# Design review: a nanobody against a helix-turn-helix transcriptional regulator

The target was a helix-turn-helix transcriptional regulator from uncultured Megasphaera sp.

Target sequence: MMWRKAMPPGATVRDVLAERGMTVPVFARLMGFSEARAEAFLCGDALLTPEIAAALEKILGVPARFWRNLELSYRADLTKVLEEDMV

Starting nanobody (VHH), numbered sequentially along the chain: QVQLQESGGGLEQAGDSLRLSCAASGLTLSTADMGWFRQAPGKEREFVAYINSDGGSTYYTNSVKGRFTISRDNAKNTVYLQMNSLKPEDTAVYYCARSLLRFYIDDPELYAYWGQGTQVTVSS

A model of the two together, with the target as the first chain:
Amino acid sequence: MMWRKAMPPGATVRDVLAERGMTVPVFARLMGFSEARAEAFLCGDALLTPEIAAALEKILGVPARFWRNLELSYRADLTKVLEEDMV
Amino acid sequence: QVQLQESGGGLEQAGDSLRLSCAASGLTLSTADMGWFRQAPGKEREFVAYINSDGGSTYYTNSVKGRFTISRDNAKNTVYLQMNSLKPEDTAVYYCARSLLRFYIDDPELYAYWGQGTQVTVSS
């Protein structure tokens, strides 16, 4: 089966924010991000670093290990999509 | 604080039925995707069943299809695993878990929250 796109971890973060009723401006402030940086992260344009994973656990209560594993899975999926596009 | 508590495990004979419960606190199950996993002695934790929050679509590992049914009762904030036609191979600690994803439902590394587990033993 061929996958045409990979879903970035920022999409999952956006879902958690919606569940908690937390707005992007509030999320940005708690993370120490500009709103533009927060939007880029939520759209998948930024890496989910170990430091970001720790901050997400502190702010959202979702374990940092989950975020790190999700980023690794995303990068693996992204590699497969790029390889298929090159063919 | 999210807490998941399994109950209902026990000792059964092959061919018997058993229902496991997973009571949740700190989250509302009507908006949560949930899974059941099991871990037999000396083996890795394996996917058993999954129920999504959207109308209750369900998925099962092949070895339990037709025998096990996952369900939920939103009023009681509880997820169930009905296990019929039990086999000795079903012997394991059963865990419920909360998913934050709509994919990778069979990967335990991608579940955010876990219960402590309930033992199910099926004698041959």

Every structure and binding outcome described here was predicted by computation rather than measured.

## Design 1: p.Tyr104Arg

The CDR3 substitution p.Tyr104Arg was computed to be favorable relative to the starting nanobody. Tyrosine had made a hydrogen bond to target Asp77, whereas arginine formed a salt bridge with it and a hydrogen bond to target Ser73. A long, positively charged side chain probably suited this acidic, polar patch. This design became the reference.

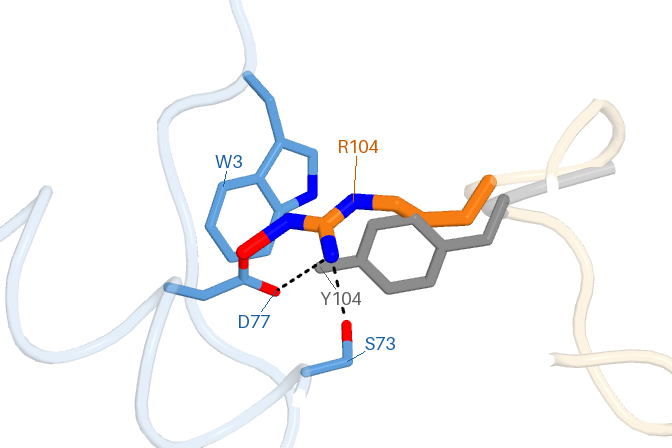
Close-up of p.Tyr104Arg, with the old side chain in gray, the new one in orange, and target Trp3, Ser73 and Asp77 in blue. Each close-up shows one of several predicted models, with close polar atoms joined by dashes; some don't hold up in repeat predictions, and the text doesn't count them.

## Design 2: p.Ala32Tyr

In CDR1, p.Ala32Tyr was predicted to destabilize the complex. Alanine had made no consistent contact with the target, and the tyrosine variant could not be placed reliably, so the contacts offered no explanation. The reference was unchanged.

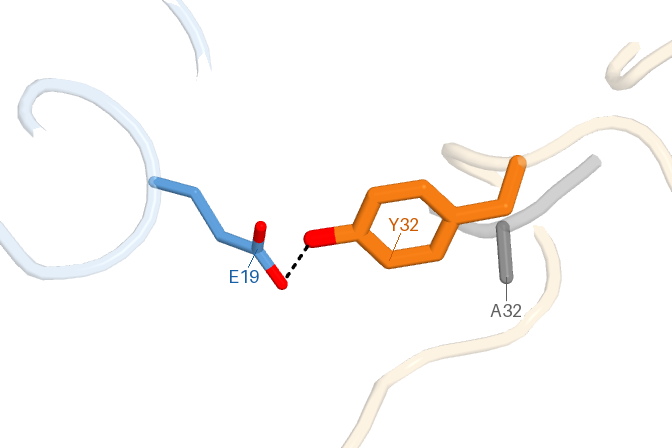
The p.Ala32Tyr substitution is shown with target Glu19.

## Design 3: p.Tyr111Arg/p.Tyr113Phe

The CDR3 pair p.Tyr111Arg/p.Tyr113Phe was predicted to be severely damaging and was dropped. Binder Tyr111 had only grazed target Phe66, while binder Tyr113 had rested against target Val62 and Pro63 and hydrogen-bonded to the backbone of Gly61. The variant had no dependable binding geometry. Phenylalanine lacks the hydroxyl for that bond, and arginine may have brought charge too near a nonpolar surface, but the two effects could not be separated.

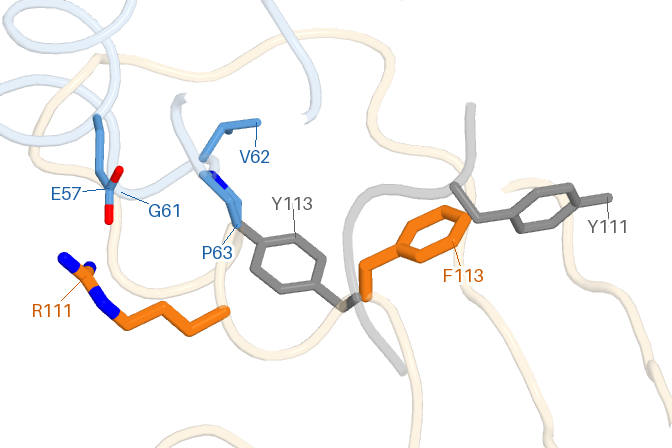
The p.Tyr111Arg/p.Tyr113Phe variant is laid onto the reference pose beside target Glu57, Gly61, Val62 and Pro63.

## Design 4: p.Thr31His

The CDR1 substitution p.Thr31His was predicted to be tolerated, with essentially no net change. Threonine and histidine each merely brushed target Glu19, consistent with a peripheral position. Elsewhere, binder Leu101 lost its packing against target Phe66. The reference kept threonine.

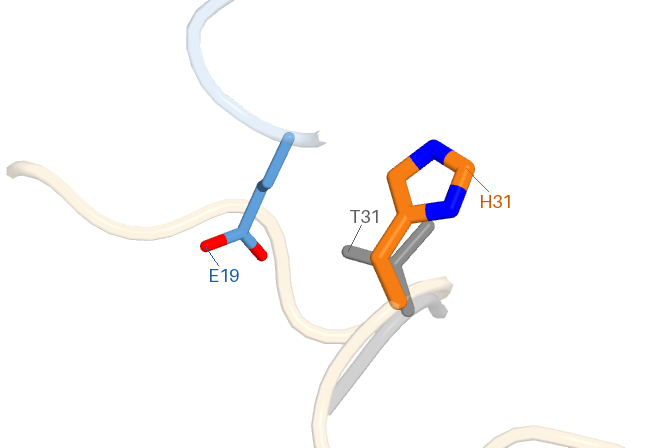
Target Glu19 is drawn next to p.Thr31His.

## Design 5: p.Arg104Pro

Introducing p.Arg104Pro into CDR3 was computed to be strongly unfavorable. Proline could not reproduce arginine's bonds to target Ser73 and Asp77, and its ring may also have restricted the loop backbone. No reliable arrangement of the complex emerged, and arginine stayed.

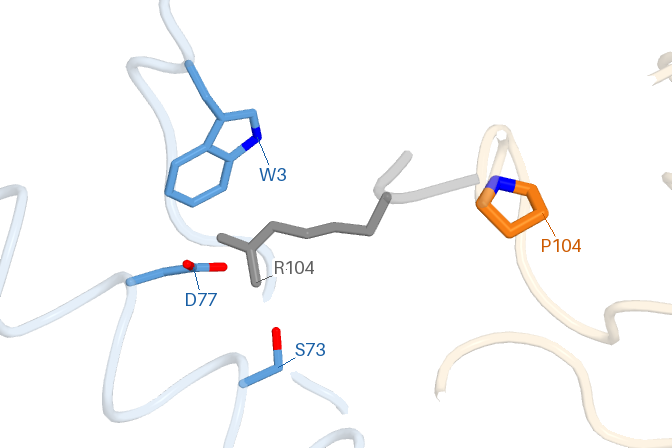
The p.Arg104Pro variant is overlaid on the reference pose with target Trp3, Ser73 and Asp77.

## Design 6: p.Asp33Asn/p.Arg104Phe

Together, p.Asp33Asn/p.Arg104Phe were predicted to destabilize the complex, and neither was kept. Binder Asp33, in CDR1, had lacked a steady partner, whereas Arg104 had engaged target Ser73 and Asp77. Phenylalanine offers neither a charge nor a side-chain hydrogen-bond donor, a plausible cost here, although the variant's placement was too uncertain to confirm it.

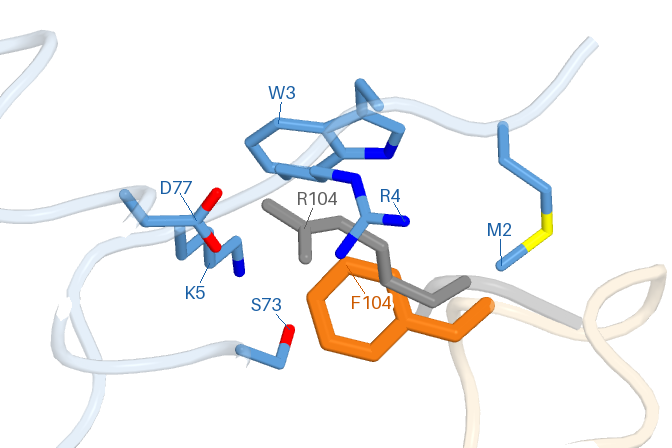
The p.Arg104Phe substitution appears among target Met2, Trp3, Arg4, Lys5, Ser73 and Asp77.

## Design 7: p.Arg104Ile/p.Tyr113Leu

The combination p.Arg104Ile/p.Tyr113Leu was predicted to be highly damaging. Both CDR3 positions became aliphatic, removing the groups that had bonded to target Ser73 and Asp77 at one site and the Gly61 backbone at the other. Either loss could have contributed, and the new side chains could not be located with confidence. The reference stood.

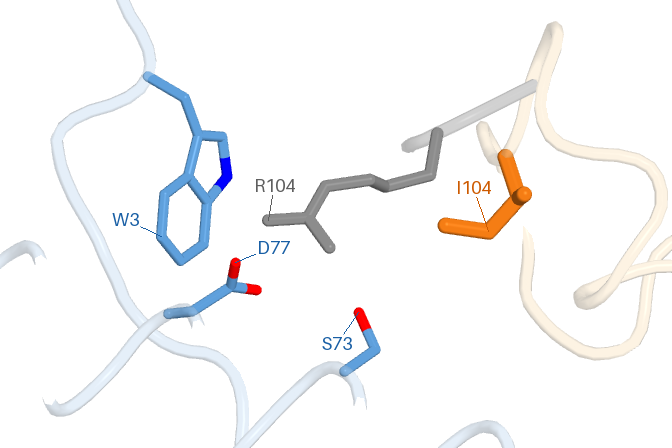
The p.Arg104Ile substitution is superimposed on the reference pose near target Trp3, Ser73 and Asp77.

## Design 8: p.Ser53Trp/p.Arg104Tyr

With p.Ser53Trp/p.Arg104Tyr, the change was computed to be strongly unfavorable and was discarded. Binder Ser53, in CDR2, had made no lasting target contact, and the reversion at position 104 gave up the salt bridge to target Asp77. This variant had no well-defined pose, although the starting nanobody, differing only at position 53, had one. The bulky tryptophan therefore probably added a penalty of its own.

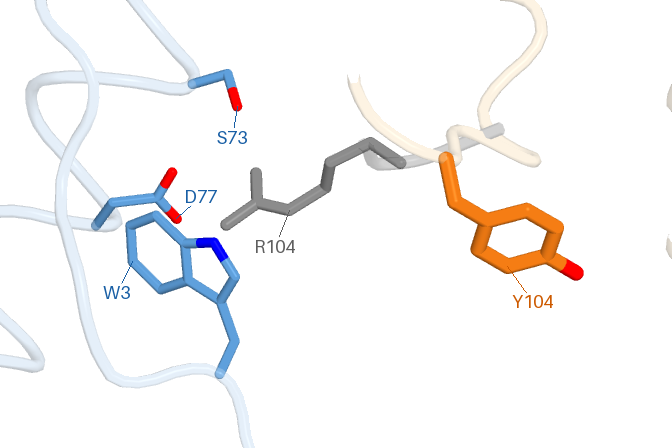
The p.Arg104Tyr substitution is mapped onto the reference pose with target Trp3, Ser73 and Asp77.

## Design 9: p.Ala112His

The CDR3 substitution p.Ala112His was predicted to destabilize the complex greatly. Alanine's methyl group had sat against target Phe66, and with histidine the nanobody could not be positioned reliably. The larger, more polar ring may not have fitted this close nonpolar contact. Alanine was retained.

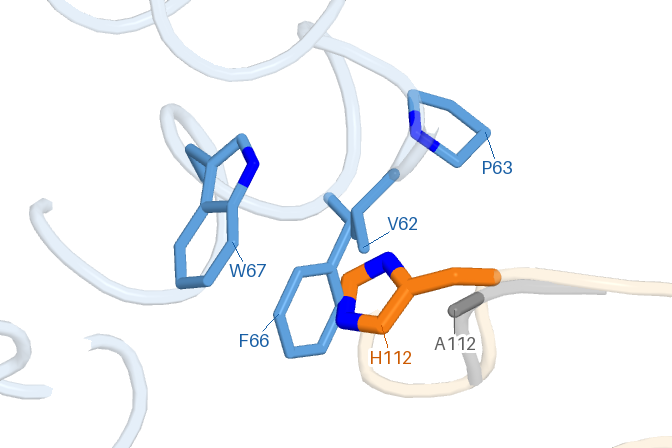
The p.Ala112His variant is laid onto the reference pose beside target Val62, Pro63, Phe66 and Trp67.

## Design 10: p.Arg104Tyr/p.Ile105Ser

The adjacent CDR3 substitutions p.Arg104Tyr/p.Ile105Ser were computed to be unfavorable and were not adopted. Arginine's bonds to target Ser73 and Asp77 disappeared, and tyrosine found no steady partner. Neither isoleucine nor serine at position 105 made a consistent target contact.

Elsewhere, binder Arg102 gained a salt bridge to target Asp15, but binder Leu101 lost its packing against target Thr12 and Phe66, and binder Tyr113 lost its bond to target Gly61. These scattered changes suggested a shift in the loop that the new salt bridge did not offset.

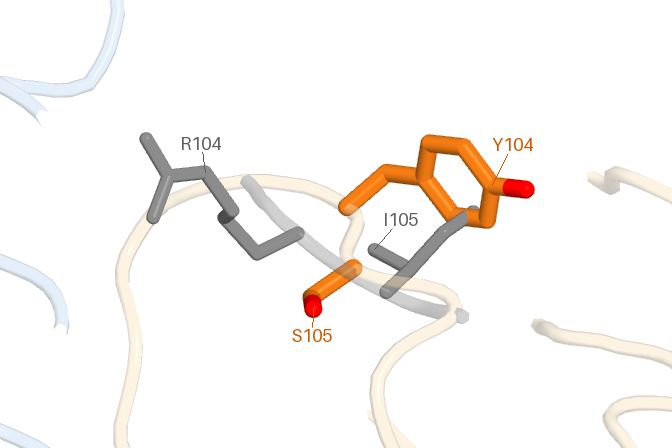
The p.Arg104Tyr/p.Ile105Ser sites are shown with the old binder laid onto the new pose and no target residue near enough to draw.

## Design 11: p.Leu100Arg/p.Leu110Met

Replacing two CDR3 leucines through p.Leu100Arg/p.Leu110Met was predicted to be severely damaging. Binder Leu100 had nestled against target Val62 and Phe66, and binder Leu110 against target Asn69 and Ser73. Placing a charge on the hydrophobic patch seemed a likelier cause than the conservative change to methionine, but neither was tested alone and the resulting geometry was uncertain. Both leucines stayed.

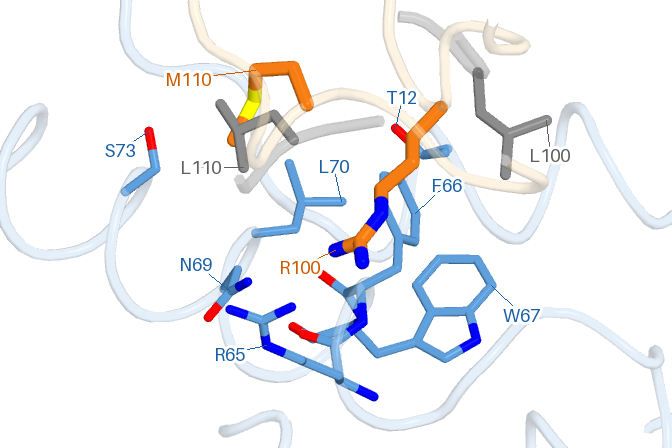
The p.Leu100Arg/p.Leu110Met variant is overlaid on the reference pose, with target residues including Thr12, Phe66, Asn69 and Ser73.

## Design 12: p.Arg104Phe

On its own, p.Arg104Phe was computed to be strongly unfavorable, leaving the reference in place. It removed the group that had bonded to target Ser73 and Asp77 and yielded no trustworthy pose. Since tyrosine had reached Asp77 in the starting nanobody, polar bonding seemed to matter more than an aromatic ring. The milder outcome of design 6 hinted that p.Asp33Asn had softened the penalty, for reasons the contacts did not reveal.

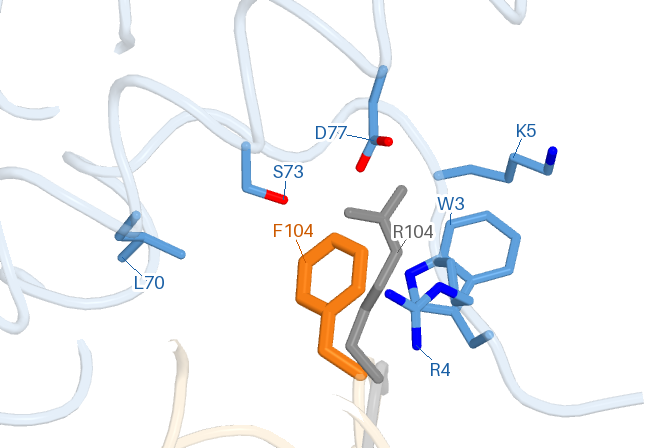
Target Trp3, Arg4, Lys5, Leu70, Ser73 and Asp77 are drawn around p.Arg104Phe.

## Design 13: p.Ala112Trp

The substitution p.Ala112Trp was predicted to be highly damaging and was set aside. It put the largest side chain where alanine had touched target Phe66, and the binding arrangement became uncertain. Taken with the histidine result, this suggested that the position had little room to spare.

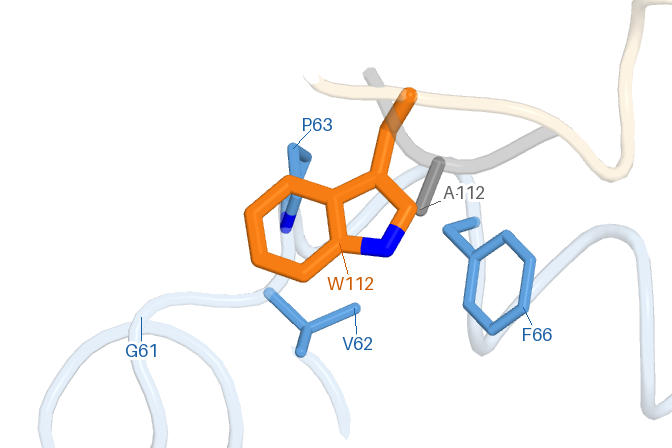
The p.Ala112Trp substitution is shown with target Gly61, Val62, Pro63 and Phe66.

## Design 14: p.Ile105Thr/p.Glu109His

The CDR3 pair p.Ile105Thr/p.Glu109His was predicted to stabilize the complex, and this design became the reference. Binder Glu109 had formed a salt bridge with target Arg65 and both backbone and side-chain hydrogen bonds to target Asn69. Histidine kept only the backbone bond and also packed against Asn69. Position 105 still had no steady target contact.

Binder Arg102 gained packing against target Met7 and a salt bridge to Asp15, and binder Leu110 gained contact with target Leu70. In exchange, binder Leu101 left target Thr12, binder Arg104 lost its salt bridge to target Asp77, and binder Tyr113 lost its bond to target Gly61. The predicted benefit may have come from this reseating of CDR3 and could not be assigned to either substitution alone.

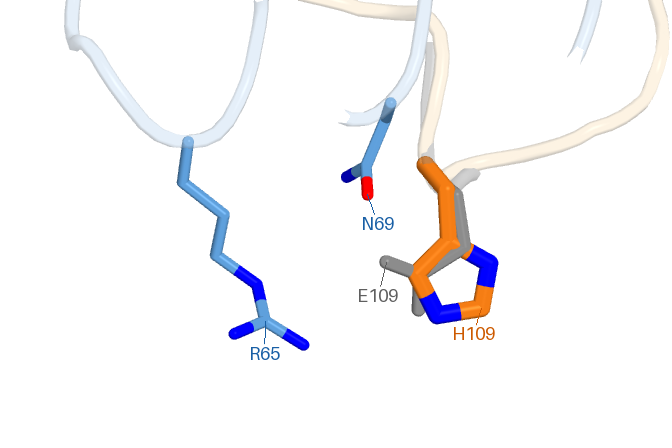
The p.Glu109His substitution appears beside target Arg65 and Asn69.

## Design 15: p.Arg98His

In CDR3, p.Arg98His was computed to be roughly neutral. Arginine's salt bridge to target Glu19 vanished and histidine made no consistent contact, while binder Tyr113 regained its hydrogen bond to the backbone of target Gly61. The bridge may have contributed little, or the recovered bond may have compensated. The reference kept Arg98.

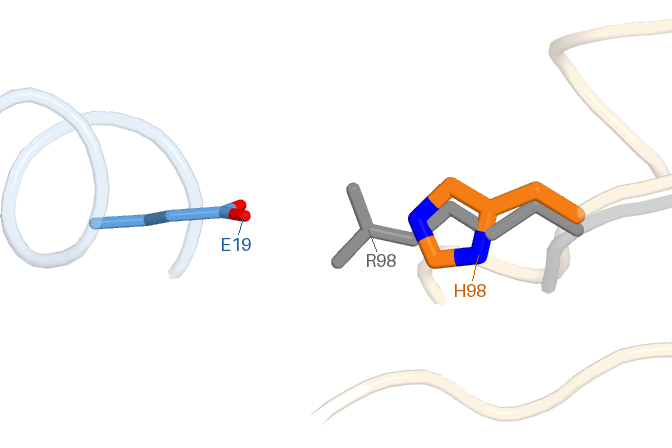
The p.Arg98His substitution is drawn with target Glu19.

## Design 16: p.Leu100Arg/p.Tyr113Trp

Combining p.Leu100Arg/p.Tyr113Trp was predicted to destabilize the complex severely, and neither was carried forward. Binder Leu100 had packed against target Val62 and Phe66, whereas Tyr113 by then only skimmed target Arg20, Gly61 and Val62. The variant could not be placed confidently. As in design 11, a charge facing the hydrophobic patch was a plausible cause, though tryptophan's bulk could also have contributed.

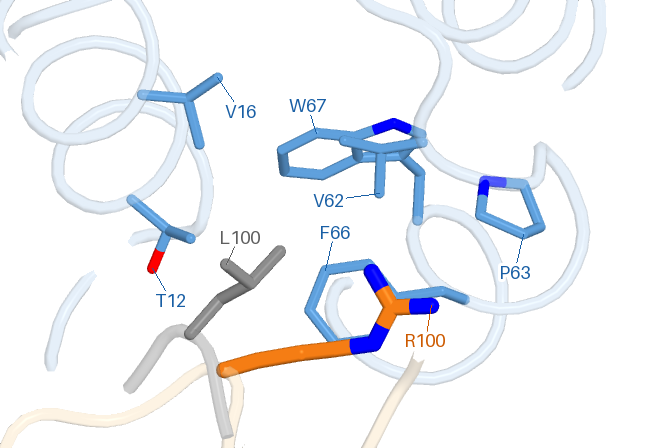
The p.Leu100Arg substitution is laid onto the reference pose among target Thr12, Val16, Val62, Pro63, Phe66 and Trp67.

## Design 17: p.Ala32Tyr/p.Tyr113Ile

The pair p.Ala32Tyr/p.Tyr113Ile was predicted to be advantageous, and both substitutions entered the reference. In CDR1, tyrosine formed a hydrogen bond to target Glu19 where alanine had lacked a partner. In CDR3, isoleucine gave up tyrosine's marginal contacts with target Arg20, Gly61 and Val62, and binder Leu101 recovered its packing against target Thr12.

Because p.Ala32Tyr alone had been computed to be unfavorable in design 2, its value apparently depended on context. Ile113, the substitutions from design 14, or both may have let the tyrosine reach the target, or Ile113 may have helped independently.

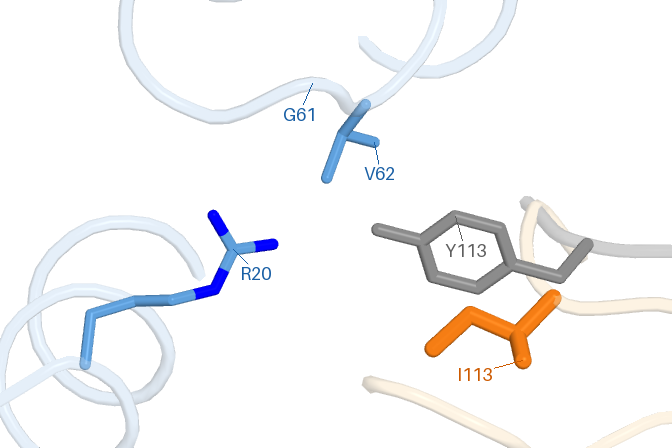
Target Arg20, Gly61 and Val62 are shown around p.Tyr113Ile.

## Design 18: p.Arg102Asp/p.His109Glu

The CDR3 substitutions p.Arg102Asp/p.His109Glu were computed to be strongly unfavorable and were not kept. Binder Arg102 had lain against target Met7 and paired with Asp15, while binder His109 had packed against and hydrogen-bonded to target Asn69. No reliable pose remained. Repulsion between the new aspartate and target Asp15 was a reasonable explanation, since earlier references had accommodated Glu109, but the substitutions were not tested separately.

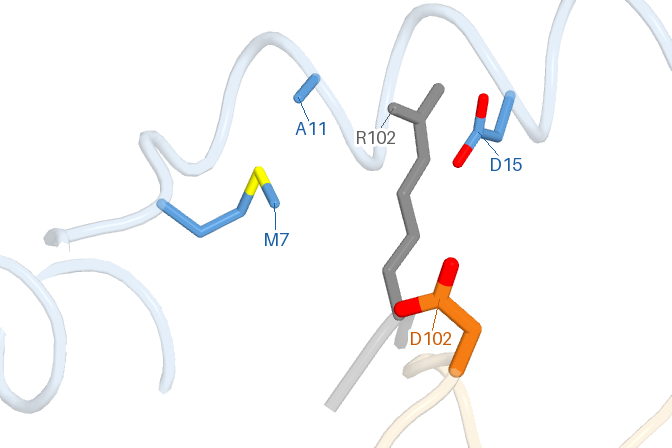
The p.Arg102Asp substitution is superimposed on the reference pose near target Met7, Ala11 and Asp15.

## The final design and what the target favored

Design 17 was the best overall, carrying p.Ala32Tyr/p.Tyr104Arg/p.Ile105Thr/p.Glu109His/p.Tyr113Ile. It was computed to be far more favorable than the starting nanobody, with moderate confidence in its predicted interface.

Final nanobody: QVQLQESGGGLEQAGDSLRLSCAASGLTLSTYDMGWFRQAPGKEREFVAYINSDGGSTYYTNSVKGRFTISRDNAKNTVYLQMNSLKPEDTAVYYCARSLLRFRTDDPHLYAIWGQGTQVTVSS

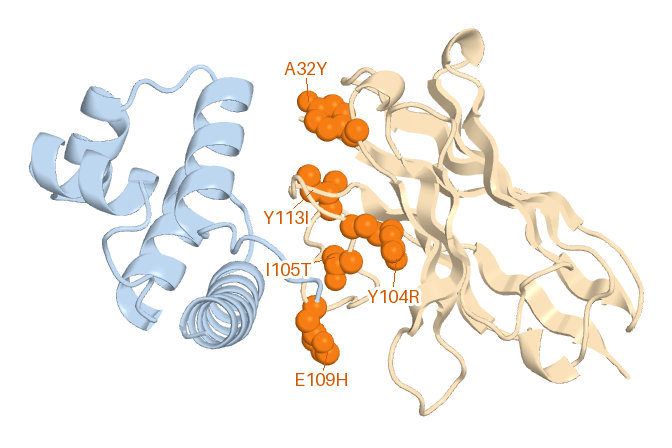
The whole final complex is shown with the target in pale blue, the binder in pale orange, and side chains differing from the start as orange spheres.

The predictions favored a binder that laid a hydrophobic CDR3 across a largely helical site. Binder Leu100 covered target Val62 and Phe66, binder Leu101 met target Thr12 and Leu70, and binder Phe103 rested on target Met7. Binder Leu110 lay along target Asn69, Leu70 and Ser73, and the small binder Ala112 fitted against target Phe66.

Around this core, the favored design met the target's acidic residues with positive charges and hydrogen-bond donors: binder Arg102 at target Asp15, and binder Arg98 and Tyr32 at target Glu19. Arg98 could be exchanged for histidine with little predicted effect, and Tyr32 was favored only alongside other substitutions. Binder His109 held target Asn69 through packing and a backbone hydrogen bond. Arginine was the preferred residue tried at binder position 104, although its early contacts did not persist in the final interface.

The predictions argued against bulk at binder position 112, proline or phenylalanine at 104, and probably tryptophan at 53. On the weaker evidence of paired substitutions, they also favored keeping positive charge away from position 100 and negative charge away from position 102.